Biochemist: The target is a BolA family transcriptional regulator from Gammaproteobacteria: MALMSTERIAMIRERLNRAFAPDALEIIDESAKHAGHASAGGAGHFVVEIVSAAFADKNSIQRHRMIFAALDDIMHSEIHALSIKASTPGETGT

The starting minibinder is: QESEEEKELMKELEELYEFMREMKEKPGFSEEMMKNLFEFFYNKLKEAGMEKLIKILEKLEKEFFQ

Co-folded model of the target and the binder:
């Protein structure tokens, strides 16, 4: 049985909360916007905006690696595409 | 100070290439996910006005997805 959008978002949120204790975390399921190309019955496309001090001194590619690692156990089954905006509080709060 | 920002972005480009090679070797990673990562960095270079690095990235993309 395929997981619902809300269930997949909860799985992503749980793992990112555990890994990064973020100051802000937004997860948006954009699978419908990509329905013409993406698999209709499978994993979805998610947009993640995350703010965490854990990303201090990490460049954007290192931050992508950290996030991919935190989601590794669901990356192949639940996530078809992932768009990430990862920042520290200092970068967002000015 | 183009040299400091350019150096940092060149390092990130090298790390992106290594990350994409690792993903390509793993079963189950989608081509769409790798293209998303490429597009993320392309837009970052474009916003920074790094035309030389964009050309390098485009060359690497052609090599990677052939």
């Amino acid at each position: 049985m395929a997981l619902m959008s809300t269930e997949r978002i909860a799985m992503i949120r749980e793992r990112l909360n555990r890994a990064f204790a973020p100051d802000a975390l937004e997860i948006i399921d954009e699978s419908a916007k990509h329905a013409g190309h993406a698999s209709a019955g499978g994993a979805g496309h998610f947009v993640v905006e995350i703010v965490s001090a854990a990303f201090a001194d990490k460049n954007s590619i290192q931050r992508h690696r950290m996030i991919f690692a935190a989601l590794d156990d669901i990356m192949h089954s639940e996530i078809h595409a992932l768009s990430i905006k990862a920042s520290t509080p200092g970068e967002t709060g000015t | 100070q183009e040299s400091e920002e350019e150096k940092e972005l060149m390092k990130e480009l090298e790390e992106l290439y290594e990350f994409m090679r690792e993903m390509k070797e793993k079963p189950g990673f989608s081509e769409e996910m790798m293209k998303n990562l490429f597009e993320f960095f392309y837009n970052k270079l474009k916003e920074a006005g790094m035309e030389k690095l964009i050309k390098i990235l485009e060359k690497l993309e052609k090599e990677f997805f052939q």

Structural biologist: Every structure and binding outcome here is a prediction, with no measurement behind it.

Biochemist: The binder's Phe40, in helix 2, rests against target Ser60 and His64. Is predicted binding better after F40N, or not?

Structural biologist: No, it's worse. Asn40 only grazes target Ile84. The small polar amide probably cannot replace the ring's packing.

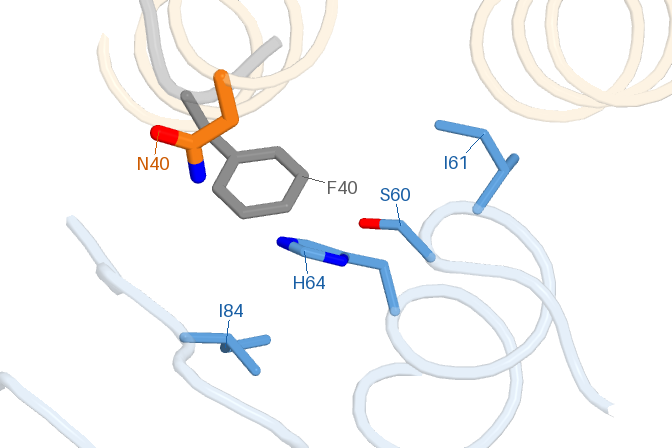
F40N with target Ser60 and His64, showing the old side chain in gray, the new in orange and target residues in blue. The close-ups each come from a single predicted structure, whose polar contacts are dashed; only those that persist from model to model count as bonds in the text.

Biochemist: Lys26, in the binder's loop, forms a salt bridge with target Asp72. Tell me if K26R compromises binding.

Structural biologist: No, predicted binding is intact. Arginine keeps the positive charge and the bridge. Without a gain, the parent sequence stays as it is.

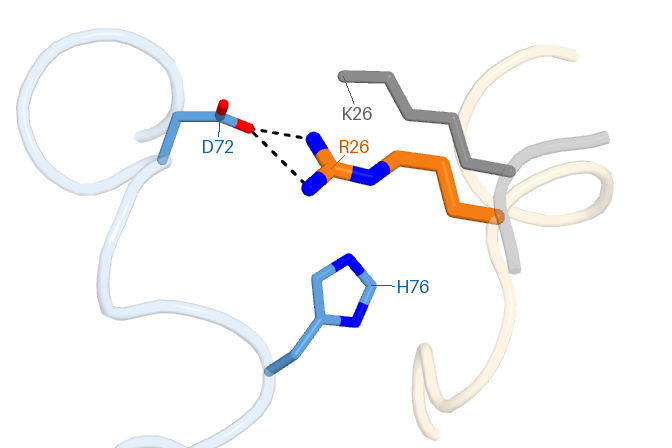
K26R beside target Asp72 and His76.

Biochemist: Binder Glu22 in helix 1 pairs with target Arg65, while Asn36, Leu37 and Lys44 in helix 2 meet target Ser83, His64 and Ser60, respectively. Would E22T+N36Q+L37N+K44R likely compromise the binder's hold?

Structural biologist: Yes, severely, in the prediction, and no reliable bound arrangement emerges. Losing a charge pair and a hydrophobic contact could both contribute.

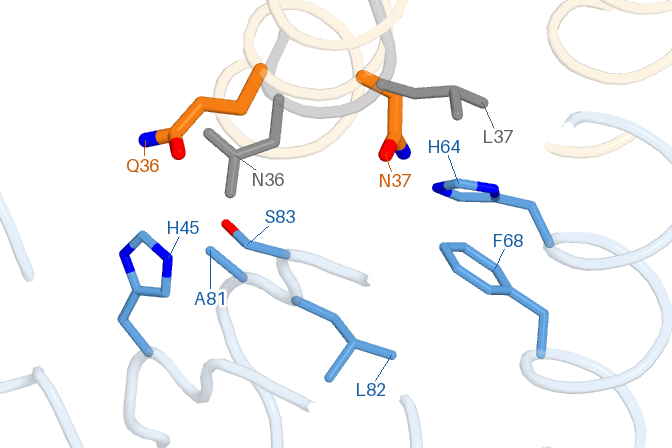
N36Q and L37N overlaid on the parent's pose, near target His64 and Ser83.

Biochemist: In the binder's loop, Pro27 grazes target His76 and Ser30 hydrogen-bonds to the target's His80 backbone. Binder Phe40 and Lys44 both meet target Ser60. Should P27T+S30L+F40Q+K44H be considered a downgrade from the parent sequence?

Structural biologist: Yes, a large predicted downgrade. The mutant cannot be placed with confidence, so I can't single out a cause.

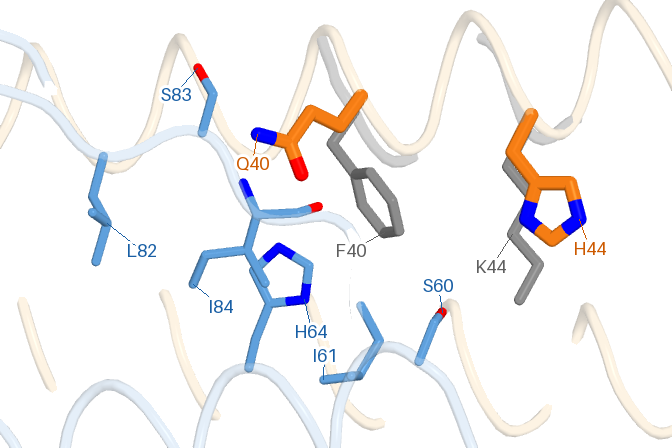
F40Q and K44H overlaid on the parent's pose, near target Ser60 and His64.

Biochemist: The backbone of binder loop residue Gly28 hydrogen-bonds to target His76. Is binding better after G28L, or not?

Structural biologist: Not better; it's predicted to be about unchanged. Leucine packs against His76 instead, perhaps offsetting the lost bond.

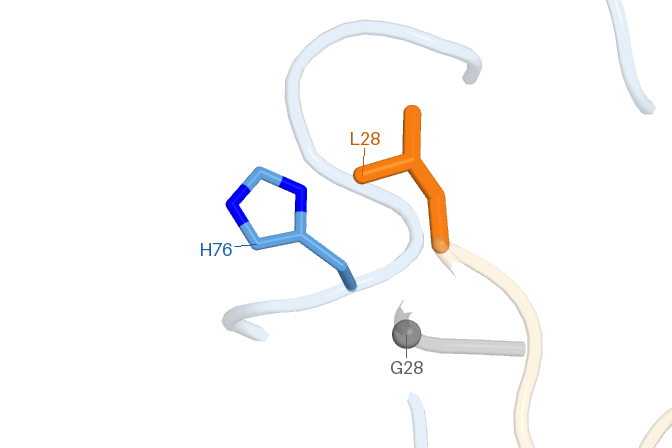
G28L beside target His76.

Biochemist: Binder Glu15, in helix 1, hydrogen-bonds to target Asn59 and Gln62 and lies against Ile61. Tell me if E15L compromises binding.

Structural biologist: No, modelled binding is intact. Leucine gives up the hydrogen bonds but still contacts Ile61 and Gln62, suggesting that packing suffices here.

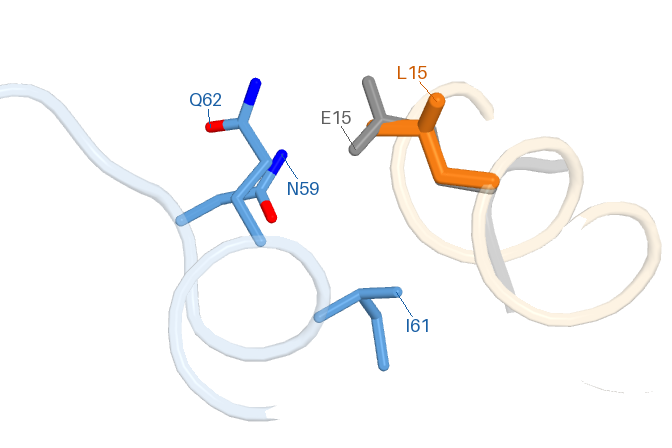
E15L with target Asn59, Ile61 and Gln62.

Biochemist: Would E15Q, which neutralizes that same glutamate, likely compromise the hold?

Structural biologist: Unlikely; the predicted hold stays about the same. Gln15 keeps the bond to target Asn59 and the contact with Ile61, so the charge seems dispensable.

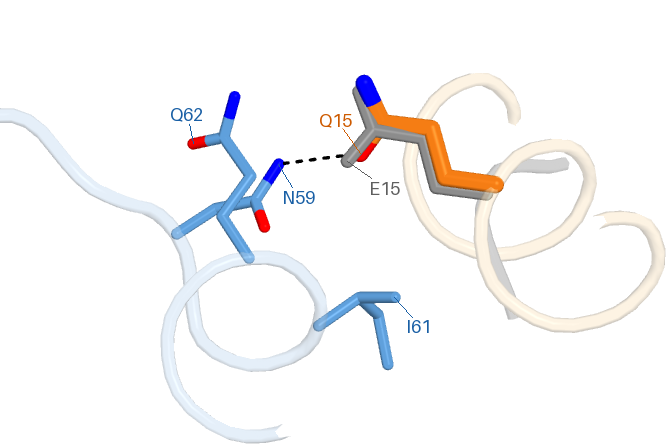
E15Q with target Asn59, Ile61 and Gln62.

Biochemist: In binder helix 1, Glu12 touches target Asn59 and hydrogen-bonds to Ser60, and binder Glu18 brushes target Arg65. Binder Glu22 and Lys26 make the salt bridges. Is E12D+E18I+E22N+K26R a downgrade?

Structural biologist: Yes, a steep predicted one, without a dependable pose. K26R is tolerated alone, so suspicion falls on shortening or removing the acidic side chains.

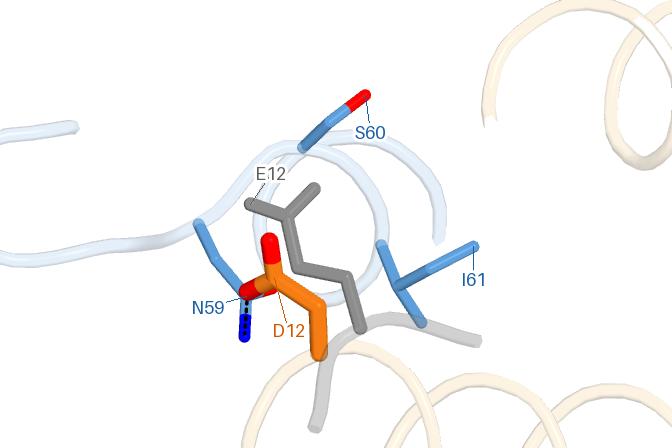
E12D with target Asn59, Ser60 and Ile61.

Biochemist: Binder Met33, in helix 2, nestles among target Phe68, Met75, Ile79 and Ala81. Is binding better after M33D, or not?

Structural biologist: No, it's predicted to be worse. Asp33 hydrogen-bonds to the target's Leu82 backbone, but the packing disappears. A carboxylate is probably costly to bury in this hydrophobic patch.

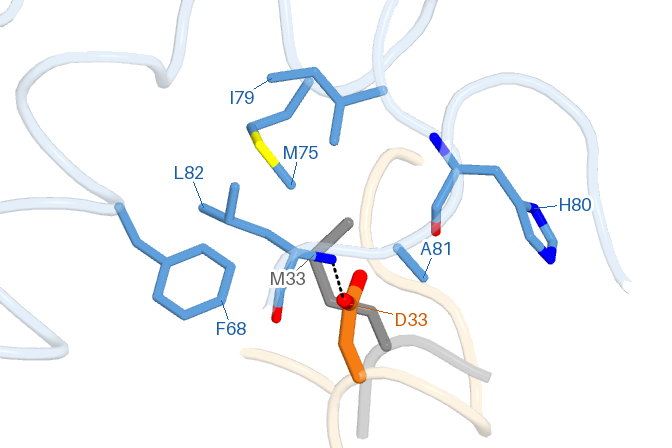
M33D among target Phe68, Met75, Ile79, Ala81 and Leu82.

Biochemist: Along binder helix 1, Glu12, Glu15 and Leu16 cover the target from Asn59 to Gln62, and binder Phe19 contacts target Ile61, His64, Arg65 and Phe68. Tell me if E12K+E15M+L16Q+F19D compromises binding.

Structural biologist: Yes, predicted binding is badly compromised, and the binder's placement is uncertain. Making positions 16 and 19 polar may spoil the helix's hydrophobic face, though the charge reversal at 12 could also matter.

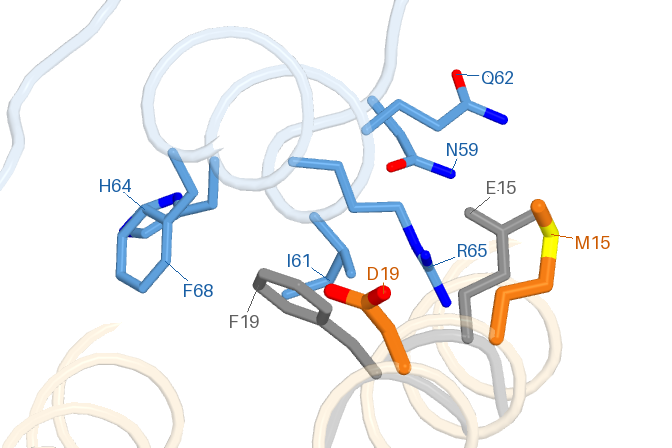
F19D and E15M overlaid on the parent's pose, near target Ile61, Arg65 and Phe68.

Biochemist: Phe29, in the binder's loop, leans on target Phe68, Met75 and His76. Would F19H+F29N+S30T+F40L, which also alters contacts with target His64 and His80, likely compromise the hold?

Structural biologist: Yes, the predicted hold is far weaker. His19 still meets target Arg65 and Phe68, but Asn29 only skims target His80, and binder Thr30 and Leu40 make no lasting contact. Replacing these phenylalanines together may remove too much packing.

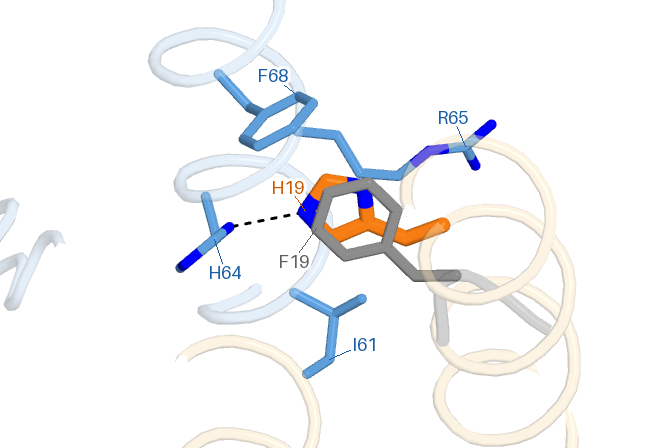
F19H with target Ile61, His64, Arg65 and Phe68.

Biochemist: In binder helix 2, Glu32 lies against target His80 and Ala81, and Phe41 brushes target Ser60 and Ile61. Should E12Y+F29S+E32T+F41Y, which changes Glu12 and Phe29 too, count as a downgrade?

Structural biologist: Yes, a large predicted downgrade. Both tyrosines reach target Ile61 and Thr32 keeps target His80, but Ser29 hardly engages. Binder positions 12, 40 and 44 lose their contacts with target Ser60, which may outweigh the new packing.

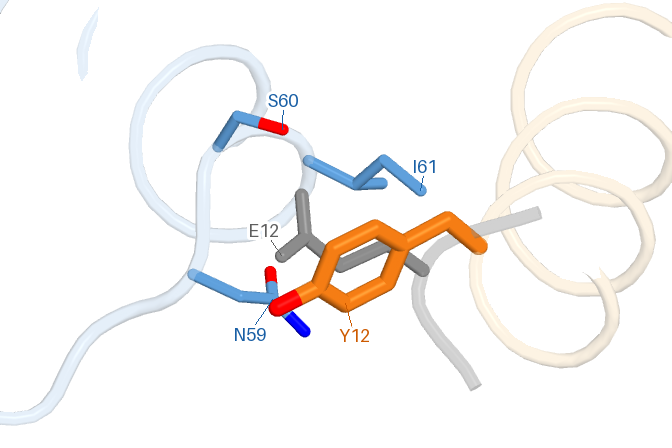
E12Y with target Asn59, Ser60 and Ile61.

Biochemist: Take binder Glu32 alone, on target His80 and Ala81. Is binding better after E32V, or not?

Structural biologist: Not better; essentially unchanged in the prediction. Valine still touches His80, so this position apparently needs no charge.

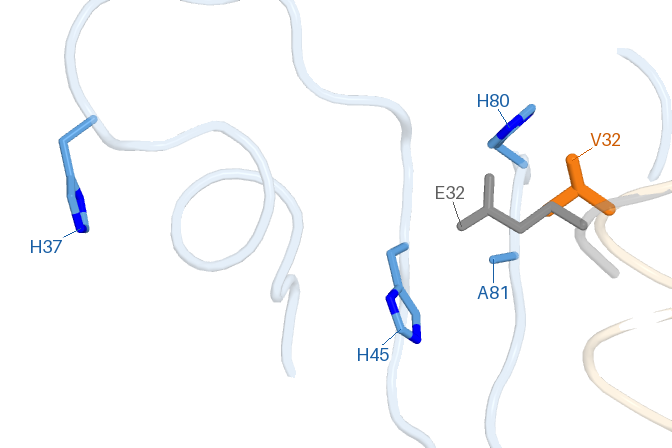
E32V near target His80 and Ala81.

Biochemist: Binder Glu15, Leu16 and Phe19 share target Ile61, while Glu32 sits by target His80. Tell me if E15Y+L16V+F19M+E32L compromises binding.

Structural biologist: Yes, predicted binding suffers greatly. Tyr15 and Val16 retain target Ile61, but Met19 keeps only target Arg65, and Leu32 shifts to target Met75. Binder Met23 also leaves target Phe68, so poorer coverage of that ring may contribute.

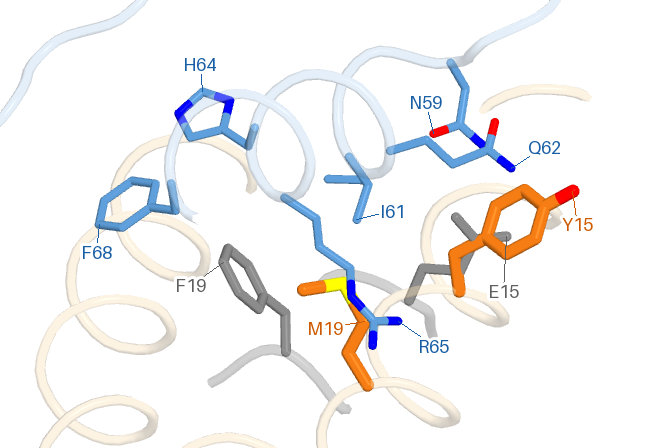
E15Y and F19M with target Ile61, Gln62, Arg65 and Phe68.

Biochemist: Binder Glu12 and Lys44 both hydrogen-bond to target Ser60. Would changing them alongside Glu15 and Glu32, in E12H+E15A+E32K+K44R, likely compromise the hold?

Structural biologist: Yes, the expected hold is much weaker, with no trustworthy pose. Positions 15 and 32 tolerate other single substitutions, which points tentatively to Ser60's partners or the overall shift toward positive charge.

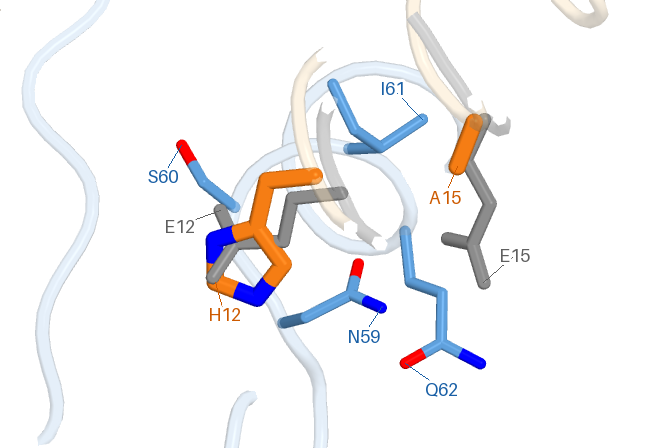
E15A and E12H with target Asn59, Ser60, Ile61 and Gln62.

Biochemist: Binder Met20, in helix 1, has no persistent contact with the target. We would like to know whether the M20L mutant should be considered a downgrade.

Structural biologist: No, a predicted upgrade, and it becomes the parent sequence. Leu20 makes no persistent contact either, and binder Phe19 loses target Ile61, so the contacts don't explain the gain. Leucine might stabilize the binder's own fold.

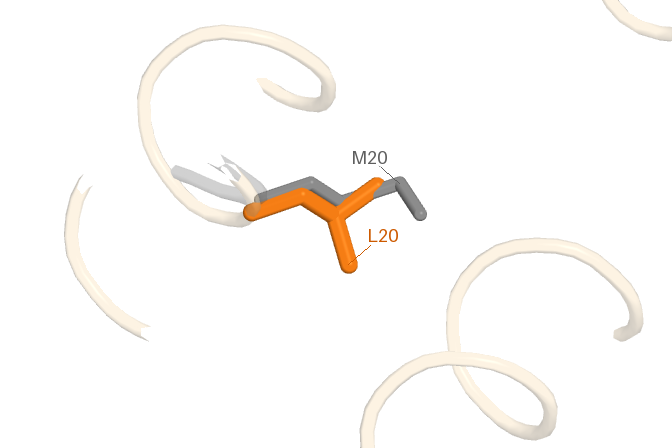
M20L, with no target residue close enough to draw.

Biochemist: In this parent, Glu12, Glu15, Glu22 and Ser30 make polar contacts with target Ser60, Asn59, Arg65 and His80, respectively. Is binding better after E12H+E15Y+E22D+S30Q, or not?

Structural biologist: No, it's predicted to be far worse, with no convincing placement. Polar contacts depend on reach and geometry, and several may fail together here.

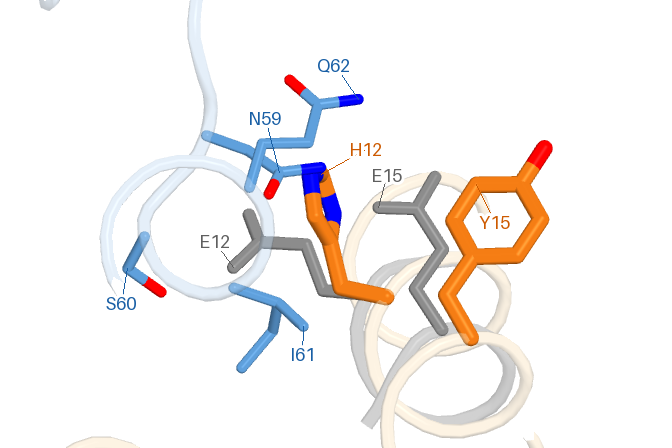
E15Y and E12H overlaid on the parent's pose, near target Asn59, Ser60 and Ile61.

Biochemist: Binder Met23, in helix 1, rests on target Phe68. Tell me if E12R+E15R+M23Y+E32V, which also replaces the glutamates by target Asn59 and His80, compromises binding.

Structural biologist: Yes, predicted binding falls sharply, and the pose is unresolved. E32V alone is tolerated in the starting sequence, so the charge reversals or the bulky tyrosine are likelier causes.

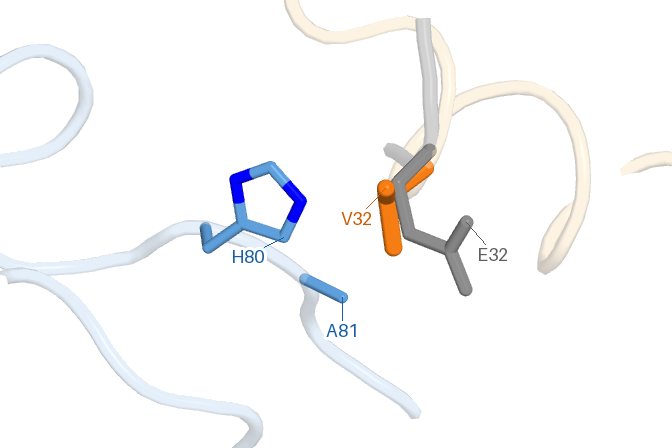
E32V overlaid on the parent's pose, beside target His80 and Ala81.

Biochemist: The binder's terminal Gln1 and helix 1 Glu8 make no stable target contact. Its Phe19 meets target His64, Arg65 and Phe68, and its Phe29 meets target Phe68, Met75 and His76. Would Q1S+E8A+F19L+F29T likely compromise the hold?

Structural biologist: Unlikely; the hold is predicted to tighten, and this mutant becomes the parent sequence. Leu19 packs against target Arg65 and Phe68, while Thr29 only grazes target His76. Binder Lys26 regains its bridge to target Asp72, and binder Met33 loses target Phe68. These contacts don't readily explain the gain, and no substitution can be credited alone.

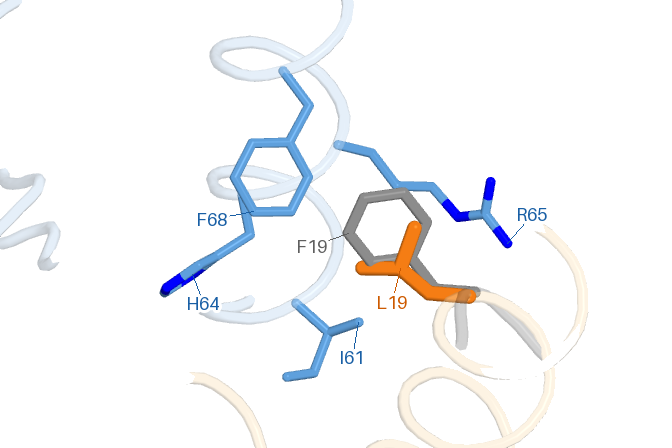
F19L with target Ile61, His64, Arg65 and Phe68.

Biochemist: Which design comes out best overall?

Structural biologist: The one carrying Q1S+E8A+F19L+M20L+F29T, predicted to bind far better than the start, with a confidently modelled interface: SESEEEKALMKELEELYELLREMKEKPGTSEEMMKNLFEFFYNKLKEAGMEKLIKILEKLEKEFFQ

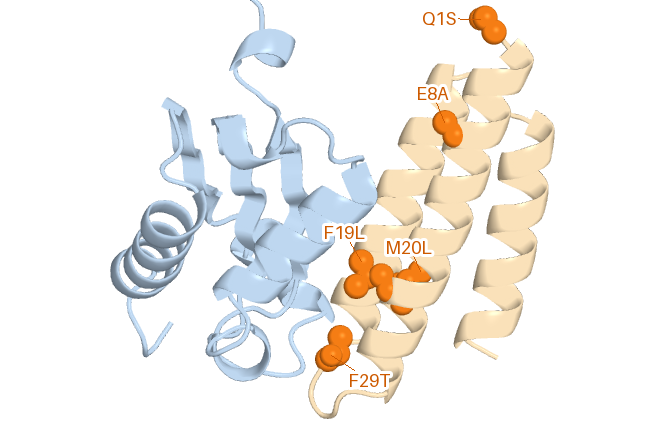
The final complex, with the target pale blue, the binder pale orange and side chains that differ from the start as orange spheres.

Biochemist: So what does this target want from a binder?

Structural biologist: The predictions favor hydrophobic packing edged by polar contacts. The clearest evidence is for binder Met33, by target Met75 and Ala81, and binder Phe40, on target Ser60 and His64. Binder Leu16, Leu19, Met23, Leu37 and Phe41 extend that surface over target Ile61, His64 and Phe68.

Around it, the best design keeps salt bridges from Glu22 to target Arg65 and from Lys26 to target Asp72. It also keeps hydrogen bonds from Glu12 and Lys44 to target Ser60, Ser30 to target His80, and Asn36 to target Ser83, although their individual worth is not isolated.

Binder positions 15 and 32 can do without charge, 26 accepts arginine and 28 accepts leucine. Positions 19 and 29 need not be aromatic, at least in the final combination, and leucine is favored over methionine at 20, off the interface. The predictions argue against aspartate at 33, asparagine at 40, and replacing several of the polar contacts at once.